# Shaping a nanobody against FK506-binding protein 2

The target was FK506-binding protein 2 from the yeast Kluyveromyces lactis, a member of the FKBP family of prolyl isomerases. The site in question combined aromatic and aliphatic side chains with a border of loops and charged residues.

Target sequence, possibly one domain of the protein: EKLTELVVGVTKEPVDCKIKASKGDVVSVHYTGKLRDSGEIFDSSYNRGVPIQFKLGYSQVISGWDQGILGMCIGEGRTLHIPSELGYGSRGAGSVIPPDADLIFETELVDIQREAVDDEL

Starting nanobody: QVQLQESGGGLVQPGSSLRLSCAASGFTFELYSMHWVRQAPGKGPEWVSSINDNGDDTNYATSVKGRFSISRDNPSKTLYLQMNSLRPEDSAVYYCAASFGLRGGAVFENFYYRGQGTQVTVSS

The two are predicted to dock like this:
Amino acid sequence: EKLTELVVGVTKEPVDCKIKASKGDVVSVHYTGKLRDSGEIFDSSYNRGVPIQFKLGYSQVISGWDQGILGMCIGEGRTLHIPSELGYGSRGAGSVIPPDADLIFETELVDIQREAVDDEL
Amino acid sequence: QVQLQESGGGLVQPGSSLRLSCAASGFTFELYSMHWVRQAPGKGPEWVSSINDNGDDTNYATSVKGRFSISRDNPSKTLYLQMNSLRPEDSAVYYCAASFGLRGGAVFENFYYRGQGTQVTVSS
């Protein structure tokens, strides 16, 4: 059945949540991604041994990630059920993600690097 | 473990052609945008070209547009750069790089890996 909206579930509670992932943070995320319909895993950061790192909210990842990772605490795990419109859409991705595929990502936020006032001045 | 290995560089005369290759392993190659970046002695890195995950969207720096052609072969996990009409200012170490964003962004800080590079020298 077609997924119509992002569904977010917490799968691992953080020990401490002093800082929550916000737009502009550089976040490090471990994940396993699979096709919702078949359950087939198409990618995993665990196979690479390092988390993926990106600037949250800047469209460096699919929209479902920018929306679903917002507000995560370090150590928190989330499952993201992503409709194709917030994923790879009708185009899909190579031979791995078919057109209009809904996705499931198991994610864990490993680190947040927040830009300080810093050296830009 | 992610590995990117460039090859195909060499010493050539102006006006020559070279075809660079980049063999990729350790990640799901076809999900990611791939890039060529070059660095000449005494200069910072310069983006050269990008190609999206299925190869239907390519972009080029203005300095190489019309002369270079990026392509990829997803079954063999290989990225290519066809360089025609080479000029002395194209001399550099050429690196392939991957954007590990799930969408394949072009933001430079997203490059997870680059290889050791392959030297291209264009001189008379």

Every structure and binding effect described here was computed, and none was measured. At each step, a script made replacements in the best design so far, called the template. Residues are numbered sequentially along each chain, without an antibody numbering scheme.

## The binding loops, CDR1 to CDR3

Step 1, Glu30Ser/Tyr112Phe, was predicted to leave the complex no more stable than before. It removed a charge from the binder's CDR1 and a hydroxyl from CDR3. Neither the starting nanobody nor this variant could be placed reliably on the target, so there were no contacts to compare.

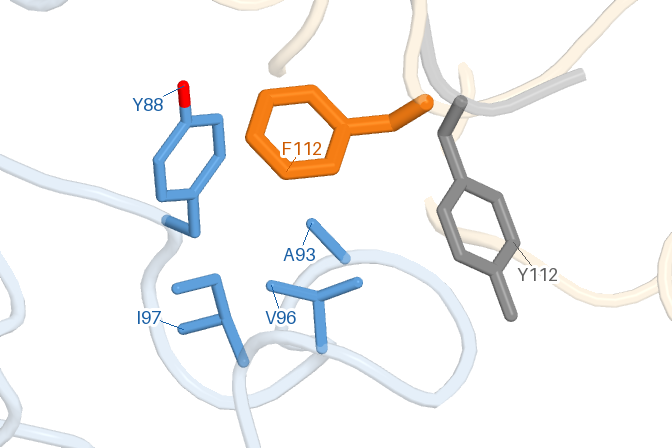
Tyr112Phe near target Tyr88, Val96 and Ile97, with the old binder overlaid on the new pose, the old side chain in gray, the new in orange and the target residues in blue. These views use one predicted model apiece and draw its polar contacts as dashes; only those that persist from model to model count as bonds in the text.

In step 2, Asn54Trp/Asp57Ser/Tyr112Asp made no difference to predicted stability. With a large aromatic ring added to CDR2 and another traded for an acid in CDR3, the binder's position remained uncertain.

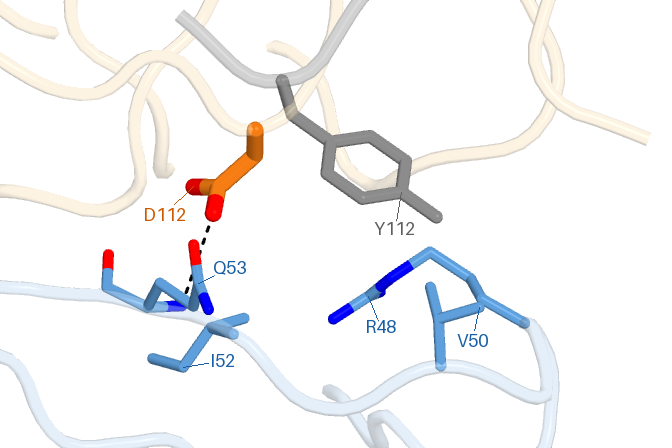
Tyr112Asp with target Arg48, Val50, Ile52 and Gln53.

Leu102Asp/Glu109Thr/Asn110Thr, in step 3, gave an equally poor prediction. Moving a negative charge along CDR3 and adding two threonines produced no dependable binding arrangement.

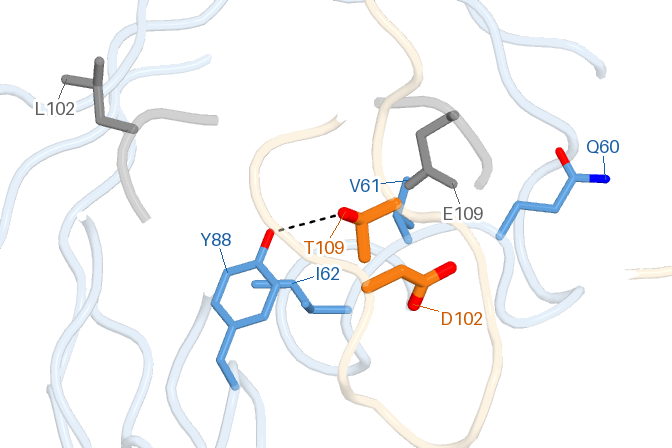
Leu102Asp and Glu109Thr with target Gln60, Val61, Ile62 and Tyr88, the old binder overlaid on the new pose.

Step 4 tried Asn52Tyr/Val107Asn, which was predicted neither to stabilize nor to destabilize the complex. An extra ring in CDR2 and a more polar CDR3 left the docking unresolved, and the starting sequence remained the template.

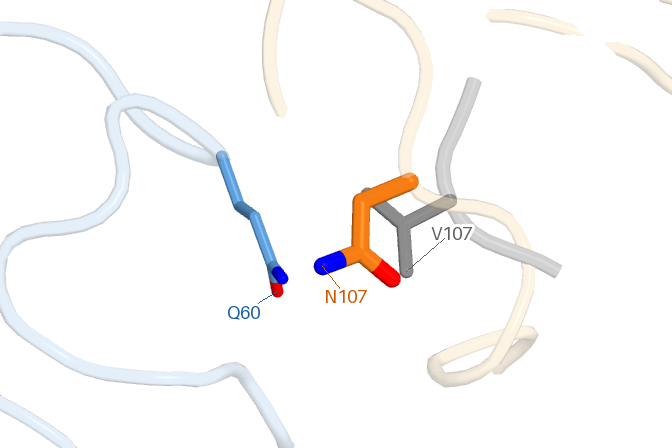
Val107Asn with target Gln60.

In step 5, Val107Asn/Tyr112Asp was predicted to stabilize the complex greatly and became the template. The nanobody now had a well-defined position. Its Asp112 rested against target Ile52 and hydrogen-bonded to the backbone of target Gln53, while its Asn107 made no consistent contact.

A short carboxylate may suit this strand better than a bulky tyrosine, since it can accept a hydrogen bond from an exposed backbone amide. However, each replacement had already appeared with other partners to no effect, so neither could take the credit alone.

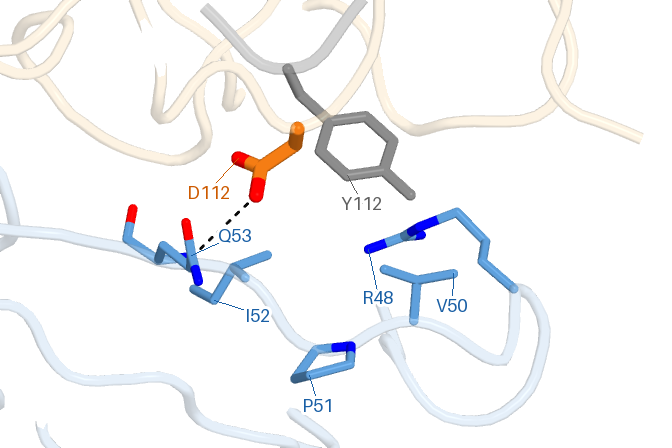
Tyr112Asp beside target Arg48, Val50, Pro51, Ile52 and Gln53.

## The hydrophobic patch and its flanking arginines

Step 6, Gly26Tyr/Leu102Ile/Tyr113Trp, was predicted to destabilize the complex severely and was discarded. In the template, binder Gly26 grazed target Arg48, binder Tyr113 hydrogen-bonded to that arginine, and binder Leu102 sat against target Val61, Ile62 and Tyr88. The variant could no longer be placed reliably. Losing the Tyr113 hydroxyl or crowding the arginine with rings might have been responsible, but this step did not separate the three replacements.

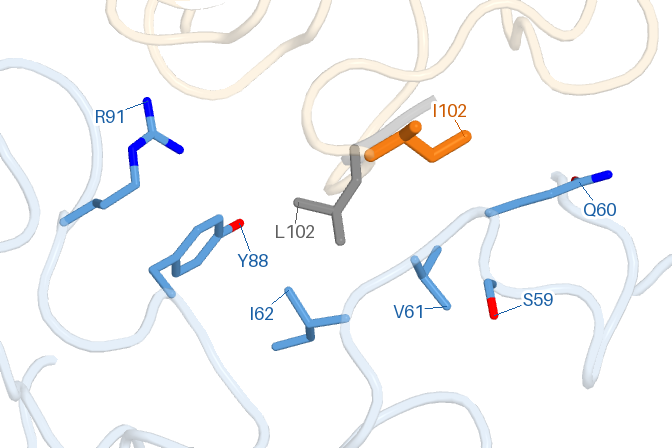
Leu102Ile among target Gln60, Val61, Ile62 and Tyr88.

Gly26Glu/Glu30Leu/Asp53Glu followed in step 7, with a large predicted destabilization, and the template was retained. Besides the light touch at Gly26, the binder had used Glu30 to lean on target Val96 and Asp53 to form a salt bridge with target Arg91. No trustworthy arrangement survived the replacements, so the damage could not be traced to one contact.

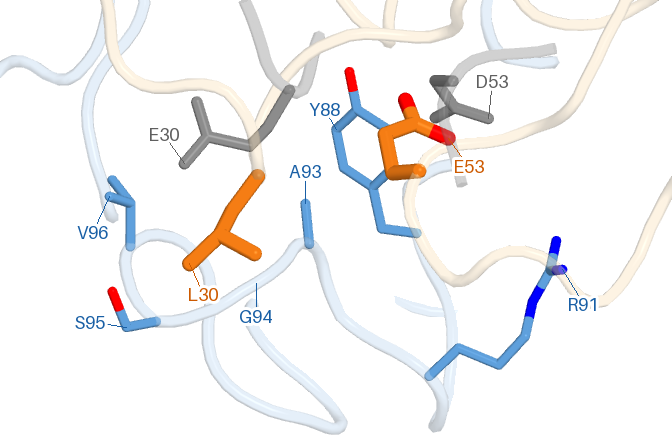
Glu30Leu and Asp53Glu with target Tyr88, Arg91 and Ala93 through Val96.

Step 8 tested Leu102Ile alone. It was predicted to stabilize the complex greatly and was carried forward. Like the leucine, binder Ile102 made a backbone-to-backbone hydrogen bond with target Gln60 and nestled against target Val61, Ile62 and Tyr88.

The unchanged contacts did not explain the gain. Isoleucine branches closer to the backbone, so it may have steadied the loop or fitted the hydrophobic surface more closely. The result also suggested that the trouble in step 6 involved one or both of the other replacements, which had masked a favorable change.

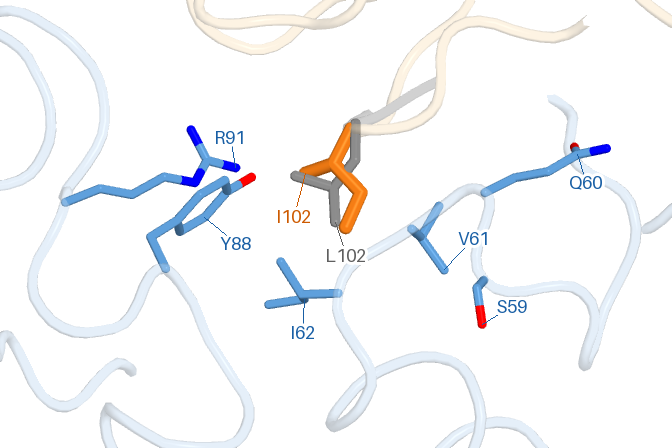
Leu102Ile with target Ser59 through Ile62, Tyr88 and Arg91.

## CDR2 and the target's Arg91 loop

In step 9, Asp53Asn/Asn54Trp/Ala106Ser was predicted to stabilize the complex, and all three replacements entered the template. Binder residue 53 gave up its salt bridge with target Arg91 and, as asparagine, only brushed target Tyr88 and Ala93. Binder Asp56 took over the pairing with the arginine. Binder Trp54 lay against Arg91, as the asparagine had, and added a hydrogen bond to the backbone of target Gly92. Binder residue 106 had no lasting contact in either form.

An indole offers both a broad face for an arginine to rest on and an NH for a backbone carbonyl. That made Trp54 a plausible contributor, although its effect was not isolated.

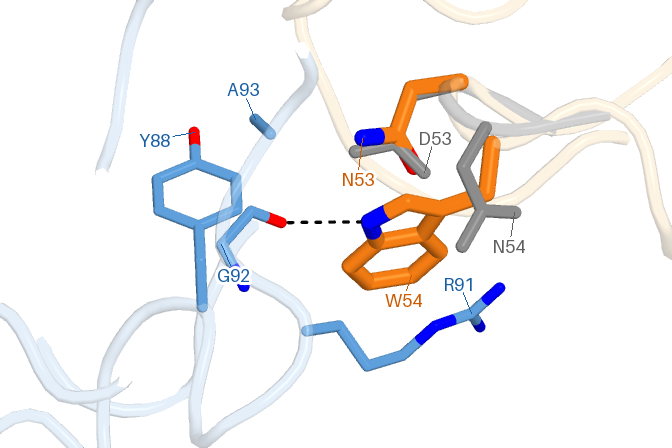
Asn54Trp and Asp53Asn beside target Tyr88, Arg91, Gly92 and Ala93.

## Along CDR3

Gly101Val, in step 10, was predicted to destabilize the complex strongly and was dropped. Binder Gly101 had only skimmed target Gln60 and Val61, whereas the valine pressed on target Tyr88 and the nanobody shifted. In CDR1, Phe27 lost target Arg48, and Thr28 lost both its hydrogen bond to target Asp43 and its contact with target Val96.

New hydrogen bonds, from binder Thr28 to the backbone of target Phe42 and from binder Glu30 to target Ser95, did not compensate. Glycine probably allowed a close approach or a backbone shape that valine could not match.

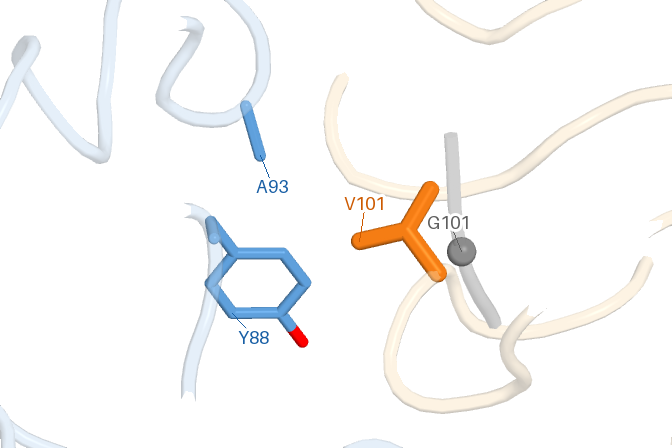
Gly101Val with target Tyr88 and Ala93, the old binder overlaid on the new pose.

Step 11, Asn110His, left predicted stability about the same and was not adopted. Binder Asn110 had lightly touched target Val26 and Gln53, and the histidine settled more fully on Val26. Elsewhere, binder Trp54 reached target Tyr88, binder Asn107 met target Lys55, and the backbone of binder Phe100 hydrogen-bonded to target Gln60. These extra contacts brought no clear predicted benefit.

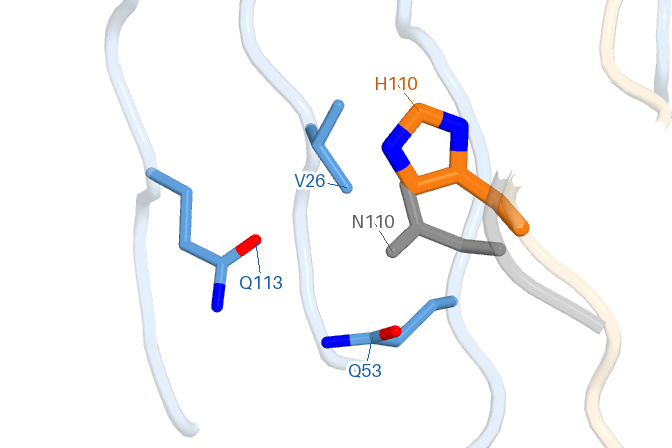
Asn110His with target Val26, Gln53 and Gln113.

## Around the target's Tyr88 and Gln60

In step 12, Ser33Ala/Trp54Asn/Arg103Tyr was predicted to destabilize the complex, so the template stood. Binder residue 33 made no regular contact before or after. Binder Asn54 kept the hydrogen bond to target Gly92 but lost the packing against target Arg91. Binder Arg103 had hydrogen-bonded to the backbone of target Tyr58 and lain along Ser59 and Gln60, while the tyrosine merely grazed the latter two.

Either loss could have mattered. New contacts from binder Glu30 to target Ala93 and from binder Asn107 to target Gln60 did not make up the difference.

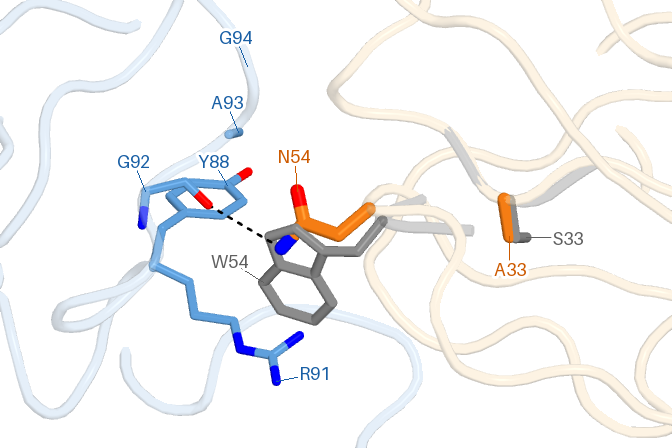
Trp54Asn and Ser33Ala with target Tyr88 and Arg91 through Gly94.

Step 13 introduced Leu31Phe/Tyr32Ile/Gly101Met, which was predicted to destabilize the complex severely and was set aside. Binder Leu31 had fitted against target Phe42, Asp43 and Tyr88, and binder Tyr32 had hydrogen-bonded to target Arg48. The variant had no reliable placement. Isoleucine cannot make that side-chain hydrogen bond, and the larger residues at binder positions 31 and 101 may have overfilled the interface.

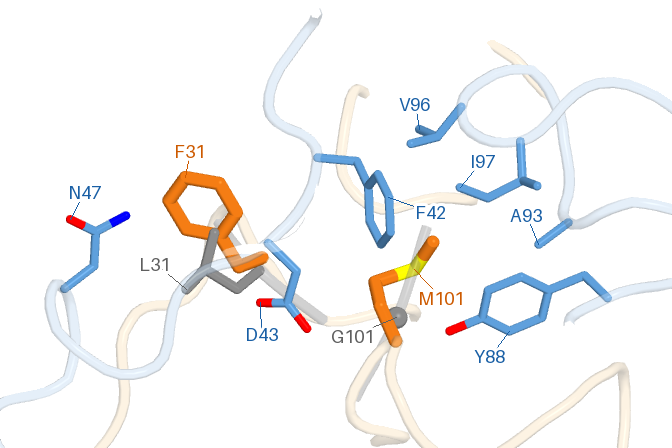
Leu31Phe and Gly101Met with target Phe42, Asp43, Tyr88 and Val96, the old binder overlaid on the new pose.

For Ile102Leu/Gly105Ser, step 14, the prediction was a less stable complex, and neither replacement was kept. Binder Leu102 retained the same partners as isoleucine, and residue 105 still had no steady contact. Binder Ser106 and Asn107 even gained hydrogen bonds to target Gln60, so the contacts did not account for the decline. It agreed with the preference for isoleucine in step 8, though losing a flexible glycine may also have contributed.

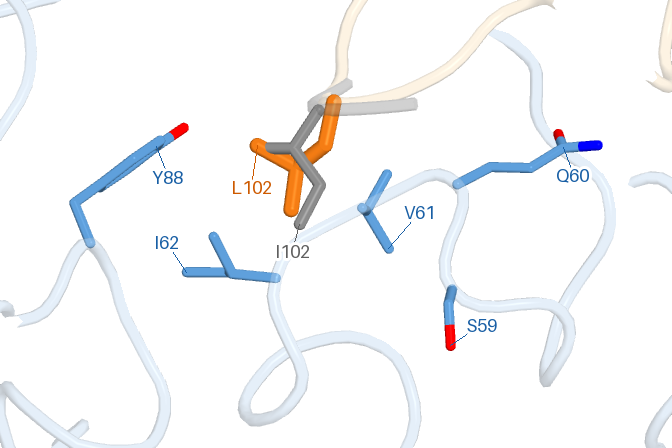
Ile102Leu with target Ser59 through Ile62 and Tyr88.

Step 15, Trp54Asn/Gly101Pro/Ile102Leu, brought a large predicted destabilization and left the template unchanged. The binder lost its defined position on the target. Two replacements reversed earlier changes facing target Arg91 and the hydrophobic patch, while the third put proline beside target Gln60 and Val61. Proline restricts the backbone far more than glycine and could have distorted CDR3, but its share of the loss was unknown.

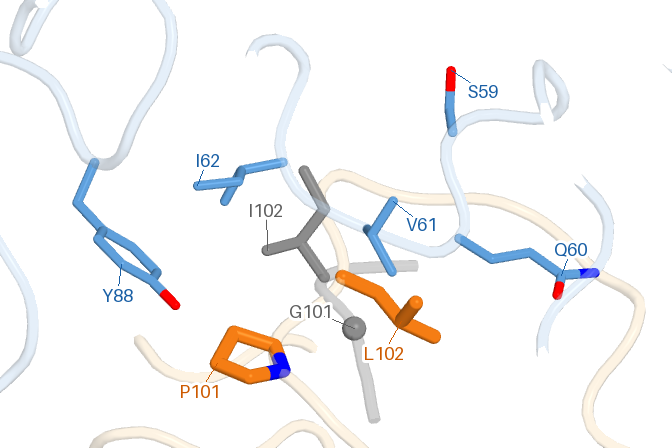
Ile102Leu and Gly101Pro with target Gln60, Val61, Ile62 and Tyr88.

Ser33Ala/Gly101Val, in step 16, was predicted to destabilize the complex strongly and was rejected. Binder Ala33, like the serine, had no steady partner, and Val101 only brushed target Gln60 and Tyr88. The nanobody shifted again: its Val2 and Phe27 left target Arg48, and its Thr28 exchanged the hydrogen bond to target Asp43 for one to the Phe42 backbone. Binder Glu30 picked up target Gly94 and Ser95. The resemblance to step 10 pointed to the valine as the likely cause.

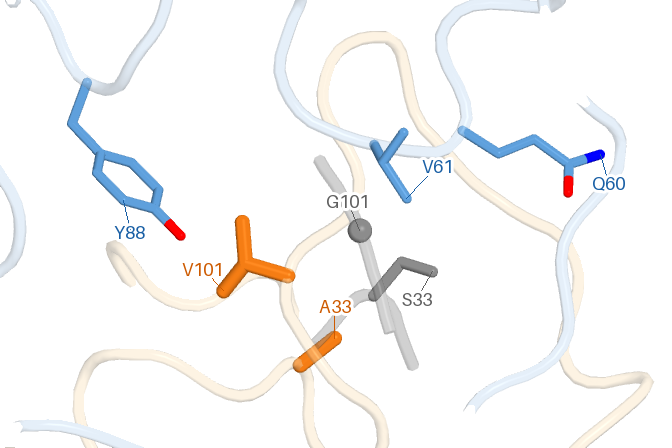
Gly101Val and Ser33Ala with target Gln60, Val61 and Tyr88.

In step 17, Glu30Asp/Trp54Phe was predicted to destabilize the complex greatly and was not retained. Either acid at binder position 30 just skimmed target Ala93 through Val96. Binder Phe54 rested on target Arg91 and Gly92 but lacked the tryptophan's hydrogen bond. Elsewhere, binder Leu31 gained contact with target Val96, while binder Phe100 lost target Val61.

An aromatic ring alone may be insufficient at position 54, just as the hydrogen bond alone may have been in step 12. In both cases, accompanying replacements left that inference open.

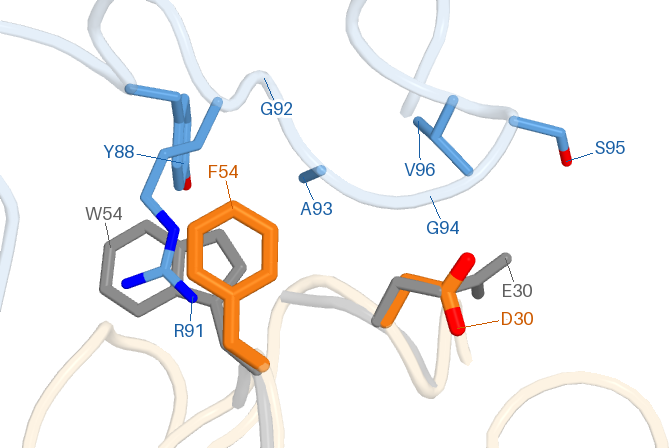
Trp54Phe and Glu30Asp with target Tyr88 and Arg91 through Val96.

## The whole interface

The best design came from step 9 and carried Asp53Asn/Asn54Trp/Leu102Ile/Ala106Ser/Val107Asn/Tyr112Asp. It was predicted to form a far more stable complex than the starting nanobody, with a confidently modelled interface.

Final nanobody: QVQLQESGGGLVQPGSSLRLSCAASGFTFELYSMHWVRQAPGKGPEWVSSINNWGDDTNYATSVKGRFSISRDNPSKTLYLQMNSLRPEDSAVYYCAASFGIRGGSNFENFDYRGQGTQVTVSS

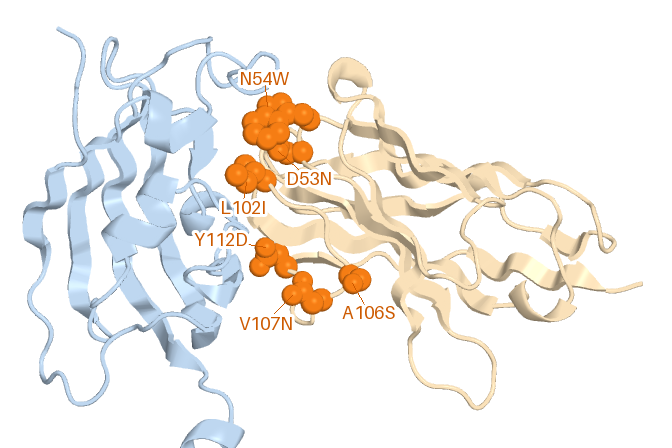
The whole final complex, with the target in pale blue, the binder in pale orange and the side chains that differ from the start as orange spheres.

The predictions favored a hydrophobic center supplied by CDR3, with binder Phe100 against target Tyr31, Ile52, Val61 and Trp65, and binder Ile102 against target Val61, Ile62 and Tyr88. The clearest preferences, each tested alone, were isoleucine over leucine at 102 and glycine over valine at 101.

Around that center, the favored design engaged both target arginines. Arg91 met binder Trp54 and the acidic Asp56, while Arg48 had packing from binder Val2 and Phe27 and hydrogen bonds from Tyr32 and Tyr113. The binder's small polar Thr28 and aliphatic Leu31 covered the area around target Asp43. Its Trp54, Arg103 and Asp112 hydrogen-bonded to the target backbone, suggesting that these positions need side chains able to do so. Binder Glu109 remained near the like-charged target Glu115, a possible weakness that was never tested alone.

The predictions argued against adding a side chain at binder position 101 and, less directly, against giving up the indole at 54 or disturbing the residues around target Arg48. They did not favor gaining peripheral contacts at the cost of shifting the nanobody on its site.